Nanobody recognition of a bacterial S-adenosylmethionine tRNA ribosyltransferase

A cysteine near the end of a helix, surrounded by arginines, prolines and a few acidic side chains, marks the site considered here on a bacterial S-adenosylmethionine tRNA ribosyltransferase. The binder is a nanobody of 126 residues.

Target sequence, possibly one domain of the protein: MSEKRLREAILRLACERAPGKTICPSDAARAVGGDDWRDLMEAARDIARDLARAGDVEIMQRGEVIDPEAQWRGPIRIRARPR

Starting nanobody: QVQLVESGGALVQPGGSLRLSCAASGFIDSIQVMRWYRQAPGKEREWVAAITRRTGSTTYEDSVKGRFTISRDDARNTVYLQMNSLKPEDTAVYYCAALTIVYVPDEGLFRPYWHWGQGTQVTVSS

Computed backbone of the complex, before any changes:
């Protein structure tokens, strides 16, 4: 599967949102995988972590920015880094 | 590389209208989003409006919604901001911004890049 396509989709969708707004990893998974999107969810979460490590996005949970190196549980949101 | 040039800024009376243009040139095929921002003297730059390339979807900051319209002319590679019912608080330098997402071979990854114009002055005054 194209991890490159999933990475591109996360970046594009996050940046298409108004500043400060977030996306869910499933938004990118659906954009790439269509009806098979659930199969991409683990990859989408892993790629979001890699993008956050690179400084391209922030991972959000309960309204707070989460350290990409920390372990987390439960739903996350993804936000483009501020300009 | 992408170049953005804004134009159309002017002095206008309250209640008036202006249309700003942002002409894009260079490596424009990778542009995914175009946005307008503005910066009033002594204030931080604020987002105003955006239009997406794929769907043409538009979004607006609350204070301009219903008064401003962002649009795009693909044949001219130009984005417009139609500003109606202008108020003194709309006085600012208006900036066009473009997002590109580019594959970087040395990194093996896609990266986002923001490009900015130099701005055009809009003054709303009696």

Numbering is sequential along each chain and follows no antibody scheme. Every structure and effect described is computed, and none has experimental confirmation. Each mutant is made from the running best and compared with it.

For Leu99Thr, in the binder's CDR3, the prediction is greatly improved binding. Threonine rests against target Cys15 as leucine does, while binder Trp114 gains contact with target Arg81 and Pro82. The smaller side chain may let the neighboring part of the loop settle closer. This mutant becomes the running best.

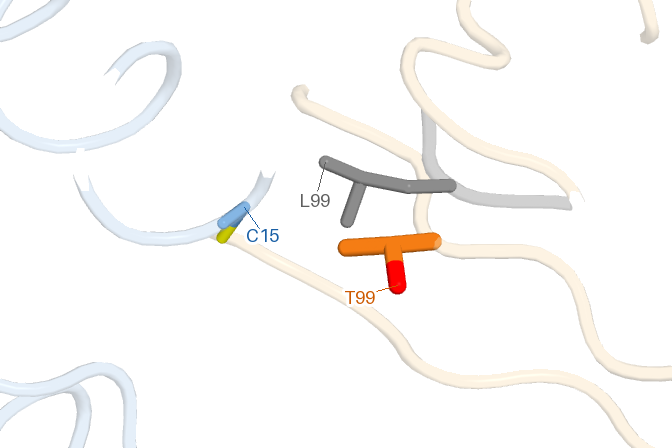
Leu99Thr beside target Cys15, with the old side chain gray, the new one orange and the target blue. Here and below, any dashes link polar atoms that lie close in one sampled model; the discussion ignores those that don't recur across predictions.

Tyr103Gln, within CDR3, is predicted to disfavor binding. The tyrosine lies against target Lys4, which glutamine hardly reaches. An aromatic ring probably offers the lysine's hydrocarbon stem a broader surface than a flexible amide can. Tyr103 stays.

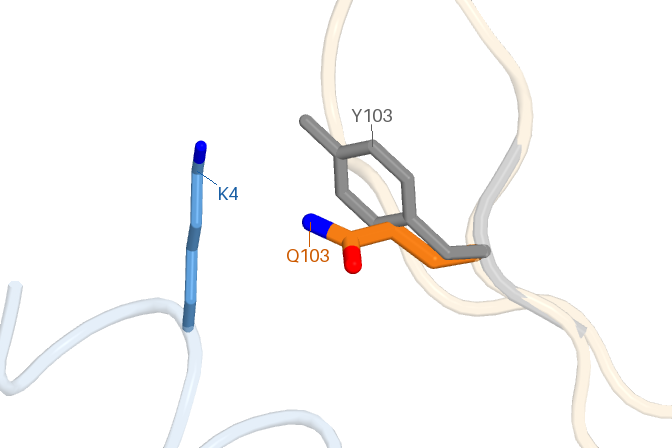
Tyr103Gln beside target Lys4.

Phe110Tyr likely leaves complex formation about unaffected. Either ring at this CDR3 position contacts target Lys4 and Glu8, and the backbone hydrogen bond to target Arg7 persists. The added hydroxyl appears to contribute little, and phenylalanine is retained.

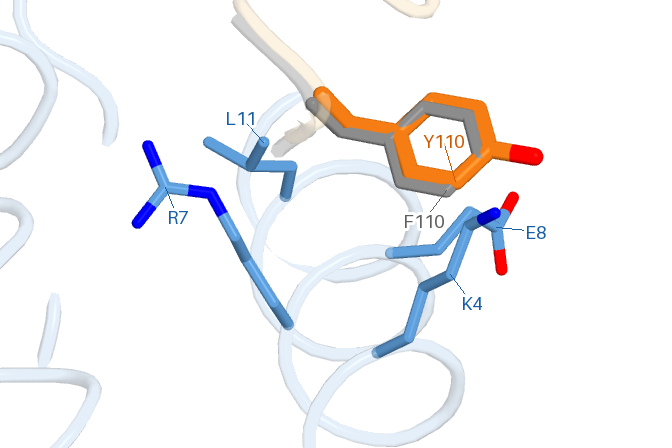
Phe110Tyr with target Lys4, Arg7, Glu8 and Leu11.

In silico, the affinity of Leu109Ile + Trp114Ser declines relative to the running best. Both CDR3 positions give up contacts: isoleucine leaves target Arg7 and only grazes Asp56, while serine merely brushes the target's Arg81 to Arg83 tail, where tryptophan lay. Binder Tyr103 and Phe110 also lose target Lys4. The cost cannot be divided between the substitutions, and neither is kept.

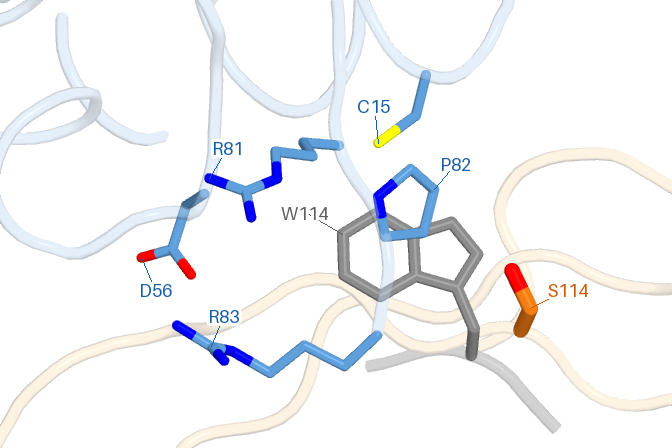
Trp114Ser with target Arg81, Pro82 and Arg83.

For Arg35Gly + Trp114Leu, the prediction is essentially unaltered binding. Glycine removes the CDR1 arginine's hydrogen bonds to the backbone of target Cys15 and Arg17, and leucine holds only Pro82 of the target's tail. Meanwhile binder Arg54 gains a salt bridge to target Glu16, and binder Thr99 and Pro112 reach Pro82. Gains may offset losses, and the pair is not carried forward.

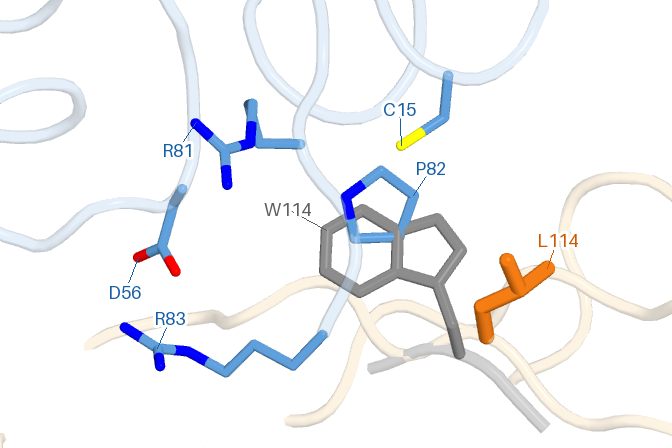
Trp114Leu with target Arg81, Pro82 and Arg83.

Leu109Val, within CDR3, has a roughly neutral influence on modelled binding. The shorter valine still meets target Arg7, suggesting that this contact does not need leucine's full length. The running best is unchanged.

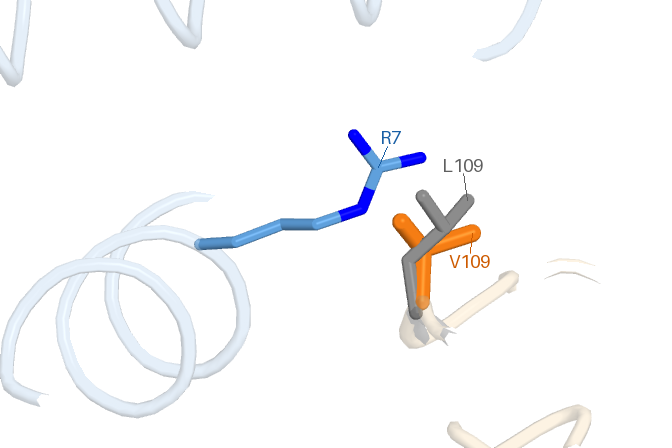
Leu109Val beside target Arg7.

Trp114Thr likely disfavors complex formation strongly. The indole spans target Arg81, Pro82 and Arg83, whereas threonine only skims the latter two. Elsewhere in CDR3, contacts with target Lys4 and Arg7 disappear. A small, neutral side chain seems to offer nothing in exchange for the lost surface, and the mutant is set aside.

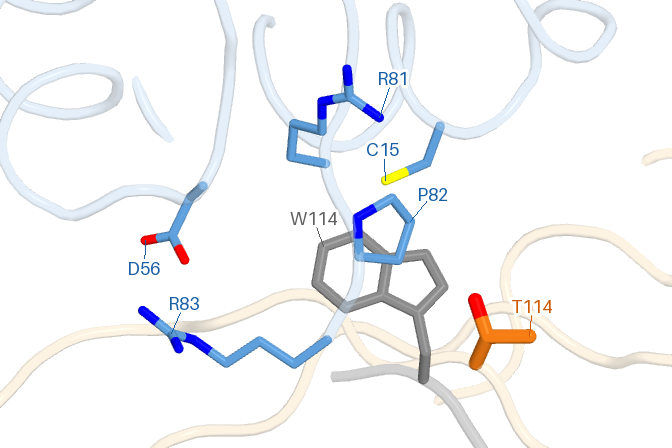
Trp114Thr with target Arg81, Pro82 and Arg83.

The computed affinity of Leu109Glu + Arg111Ser falls below that of the running best. In CDR3, glutamate adds a salt bridge to target Arg7, but serine forfeits the one to target Asp56. Binder Arg35 also loses its hydrogen bond to the backbone of target Arg17. The new ion pair apparently fails to cover these losses, and both substitutions are dropped.

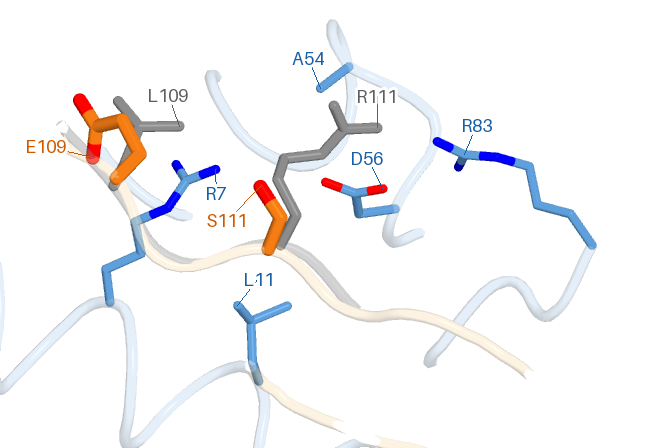
Leu109Glu + Arg111Ser with target Arg7, Leu11 and Asp56.

For Thr52Val, in CDR2, the prediction is improved binding. Valine replaces a hydroxyl with a methyl group and remains against target Glu16. Nearby, binder Arg54 forms a salt bridge with that glutamate, and farther off binder Tyr103 gains a hydrogen bond to target Lys4. The benefit may therefore be indirect. Val52 joins Thr99 in the running best.

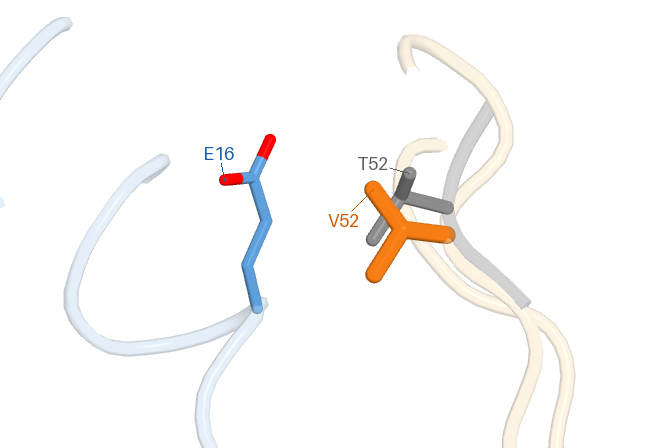
Thr52Val beside target Glu16.

Val33Ala + Trp114Glu, in CDR1 and CDR3, is predicted to favor binding. Alanine gives up valine's contact with target Glu16, and glutamate makes only glancing contact with target Pro82 and Arg83. However, binder Gln32 now meets target Cys15, and binder Arg35 and Tyr37 meet target Pro19, although binder Tyr103 releases target Lys4. Alanine may allow a closer approach, and a negative charge may suit the arginine-rich tail, but neither effect is isolated. Both substitutions enter the running best.

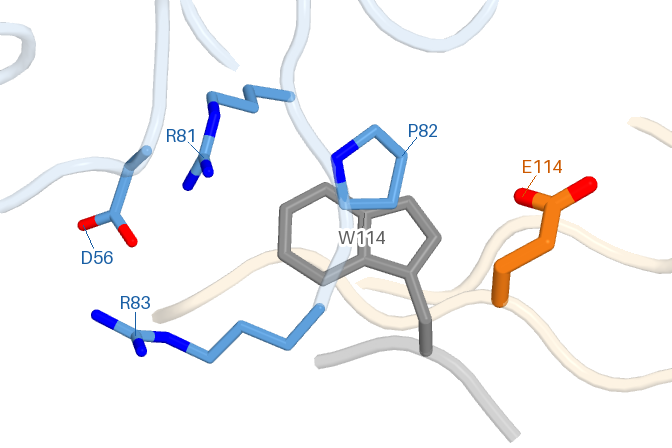
Trp114Glu with target Asp56, Arg81, Pro82 and Arg83.

Arg54Asn likely weighs heavily against complex formation. The CDR2 arginine lies along target Arg12, despite their like charges, and forms a salt bridge with target Glu16. Asparagine manages only a hydrogen bond to Glu16. Relief from repulsion seems a poor trade for the lost ion pair and packing, so Arg54 stays.

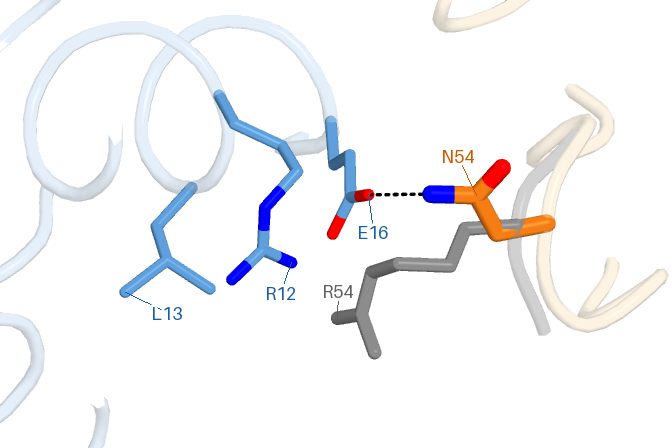
Arg54Asn with target Arg12, Leu13 and Glu16.

In silico, the affinity of Arg35Glu drops far below that of the running best. This CDR1 arginine donates hydrogen bonds to the backbone of target Cys15 and Arg17 and leans on Pro19. A carboxylate cannot donate such bonds and may repel the carbonyl oxygens. The mutant cannot be placed reliably on the target, so this explanation is tentative. Arg35 is retained.

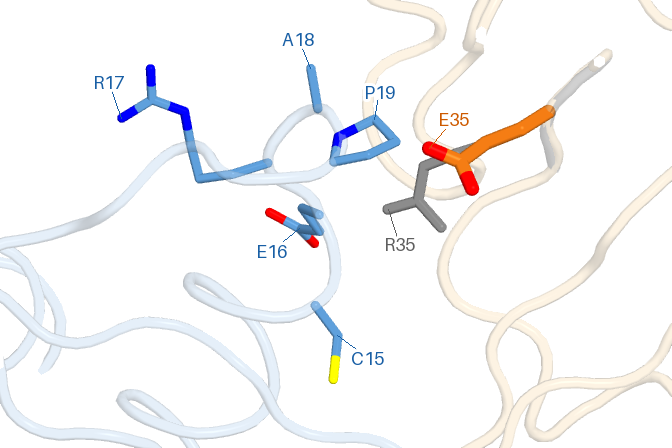
Arg35Glu, laid onto the earlier design's pose, with target Cys15 through Pro19.

For Arg111Lys + Glu114Asp, the prediction is little change in binding. Both CDR3 substitutions conserve charge. Lysine maintains the salt bridge with target Asp56, and aspartate sits against target Pro82. Charge may matter more than exact shape at these positions. The running best stands.

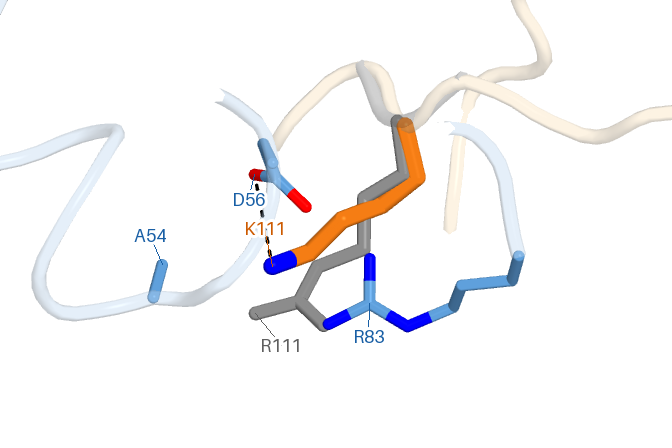
Arg111Lys with target Ala54, Asp56 and Arg83.

Arg54Lys + Glu114Met, in CDR2 and CDR3, strongly disfavors modelled binding. Lysine remains near the positive charge of target Arg12 but loses both the packing there and the salt bridge to target Glu16. Methionine scarcely engages the target's tail, like glutamate, and lacks its charge. Either substitution could contribute, and neither is kept.

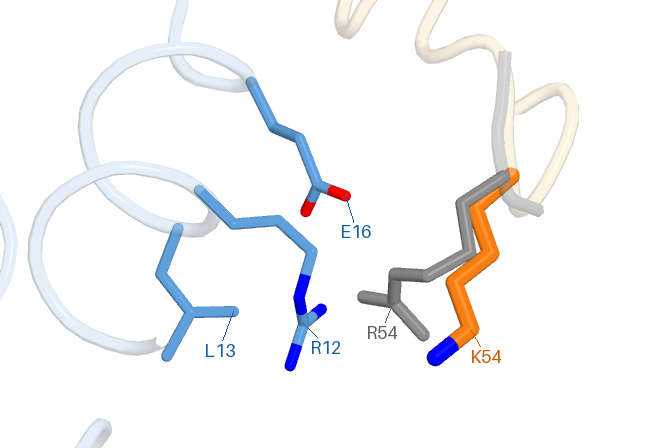
Arg54Lys with target Arg12, Leu13 and Glu16.

Tyr113Ile likely disfavors complex formation. Both side chains at this CDR3 position touch target Arg83, so the contacts do not explain the decline. A flat ring may suit an arginine better than a branched aliphatic group does. Tyr113 stays.

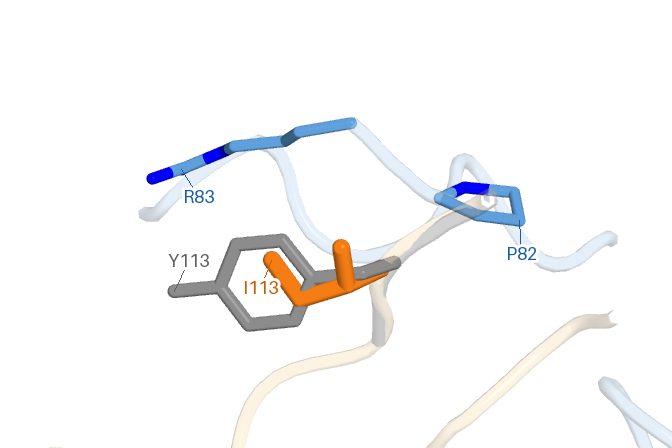
Tyr113Ile with target Pro82 and Arg83.

The computed affinity of Pro112Tyr declines sharply relative to the running best. The CDR3 proline nestles among target Leu11, Asp56 and Pro82 and shares a main-chain hydrogen bond with target Arg83. Tyrosine keeps only Pro82 of these, reaching instead to target Cys15, Ala80 and Arg81. Proline's compact, rigid ring probably fits this spot and shapes the loop, and it is retained.

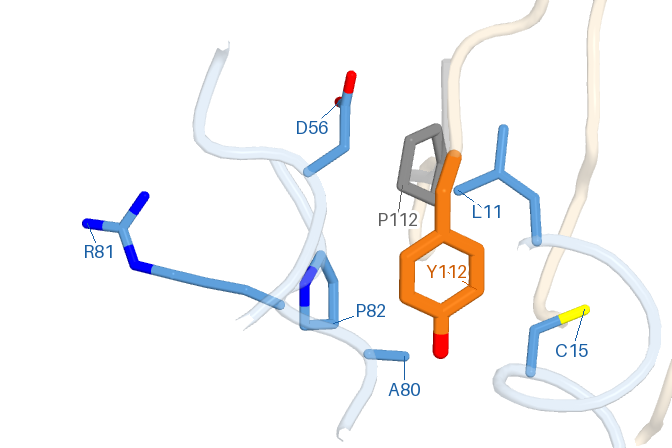
Pro112Tyr with target Leu11, Cys15, Asp56 and Ala80 through Pro82.

For Arg111Tyr, in CDR3, the prediction is impaired binding. Tyrosine preserves the contact with target Arg83 and removes the like-charge pairing there, but it cannot form the salt bridge with target Asp56. Renewed contacts from binder Tyr103 and Phe110 to target Lys4 apparently do not compensate. The mutant is set aside.

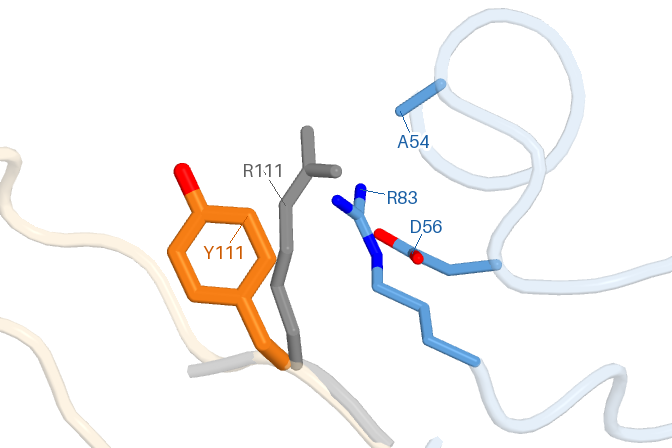
Arg111Tyr with target Ala54, Asp56 and Arg83.

Arg54Lys + Leu109His, in CDR2 and CDR3, is expected to disfavor binding strongly. Lysine again loses the bridge to target Glu16 and the packing against target Arg12, while histidine exchanges a faint contact with target Arg7 for one with Asp56. The repeated pattern points toward lysine, although it is never tested alone. Neither substitution is adopted.

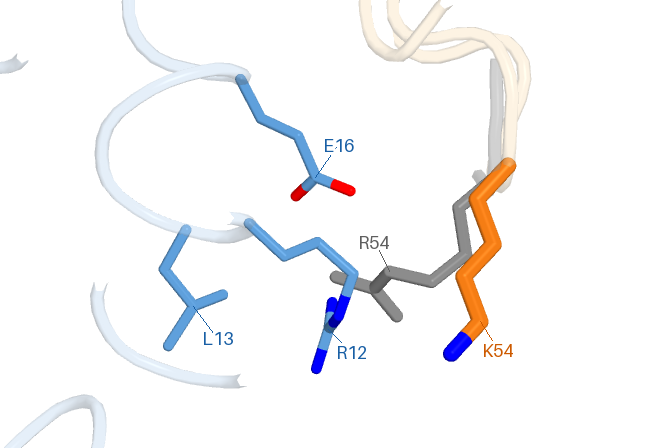
Arg54Lys with target Arg12, Leu13 and Glu16.

Arg111Leu likely works against complex formation. Like tyrosine, leucine touches target Arg83 but leaves target Asp56 without its salt bridge, which supports the inference that this CDR3 position benefits from a positive charge. Arg111 stays.

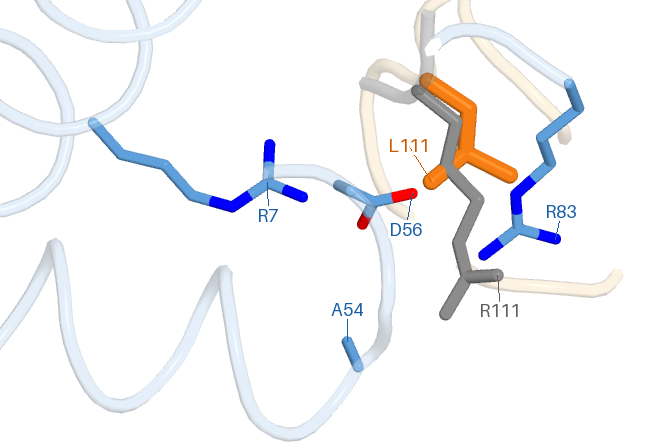
Arg111Leu with target Arg7, Ala54, Asp56 and Arg83.

The best design overall carries Val33Ala + Thr52Val + Leu99Thr + Trp114Glu. Its predicted binding is far better than that of the starting nanobody, and its interface is modelled with confidence.

Final nanobody: QVQLVESGGALVQPGGSLRLSCAASGFIDSIQAMRWYRQAPGKEREWVAAIVRRTGSTTYEDSVKGRFTISRDDARNTVYLQMNSLKPEDTAVYYCAATTIVYVPDEGLFRPYEHWGQGTQVTVSS

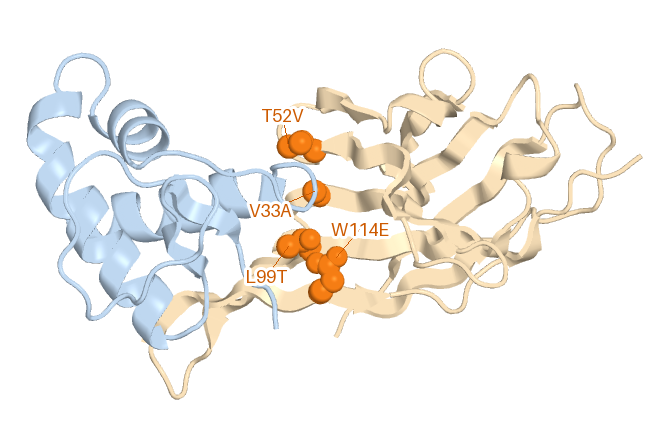
The whole final complex, with the target pale blue, the binder pale orange and the side chains that differ from the start as orange spheres.

The predictions favor a binder that pairs with the acidic residues of this largely basic site. Binder position 54 is best served by arginine, which reaches target Glu16 while lying along Arg12. Position 111 calls for a positive charge facing target Asp56, with lysine apparently acceptable. Binder Arg35 supplies hydrogen bonds to the target backbone at the helix end; its removal is tolerated in one double mutant, but charge reversal is strongly disfavored.

Around these polar contacts, the predictions favor compact binder residues: threonine at 99 against target Cys15, valine at 52 against target Glu16, and proline at 112 among target Leu11, Asp56 and Pro82. Tyrosine is preferred to isoleucine at 113 and to glutamine at 103, although Tyr103 no longer contacts the target in the final complex. Position 114 fares well with tryptophan or, alongside Ala33, an acidic residue, while 109 accepts valine and 110 tyrosine. The changes to avoid are shortening Arg54, an acid at 35, a neutral residue at 111, a bulky ring at 112 and a small neutral side chain at 114.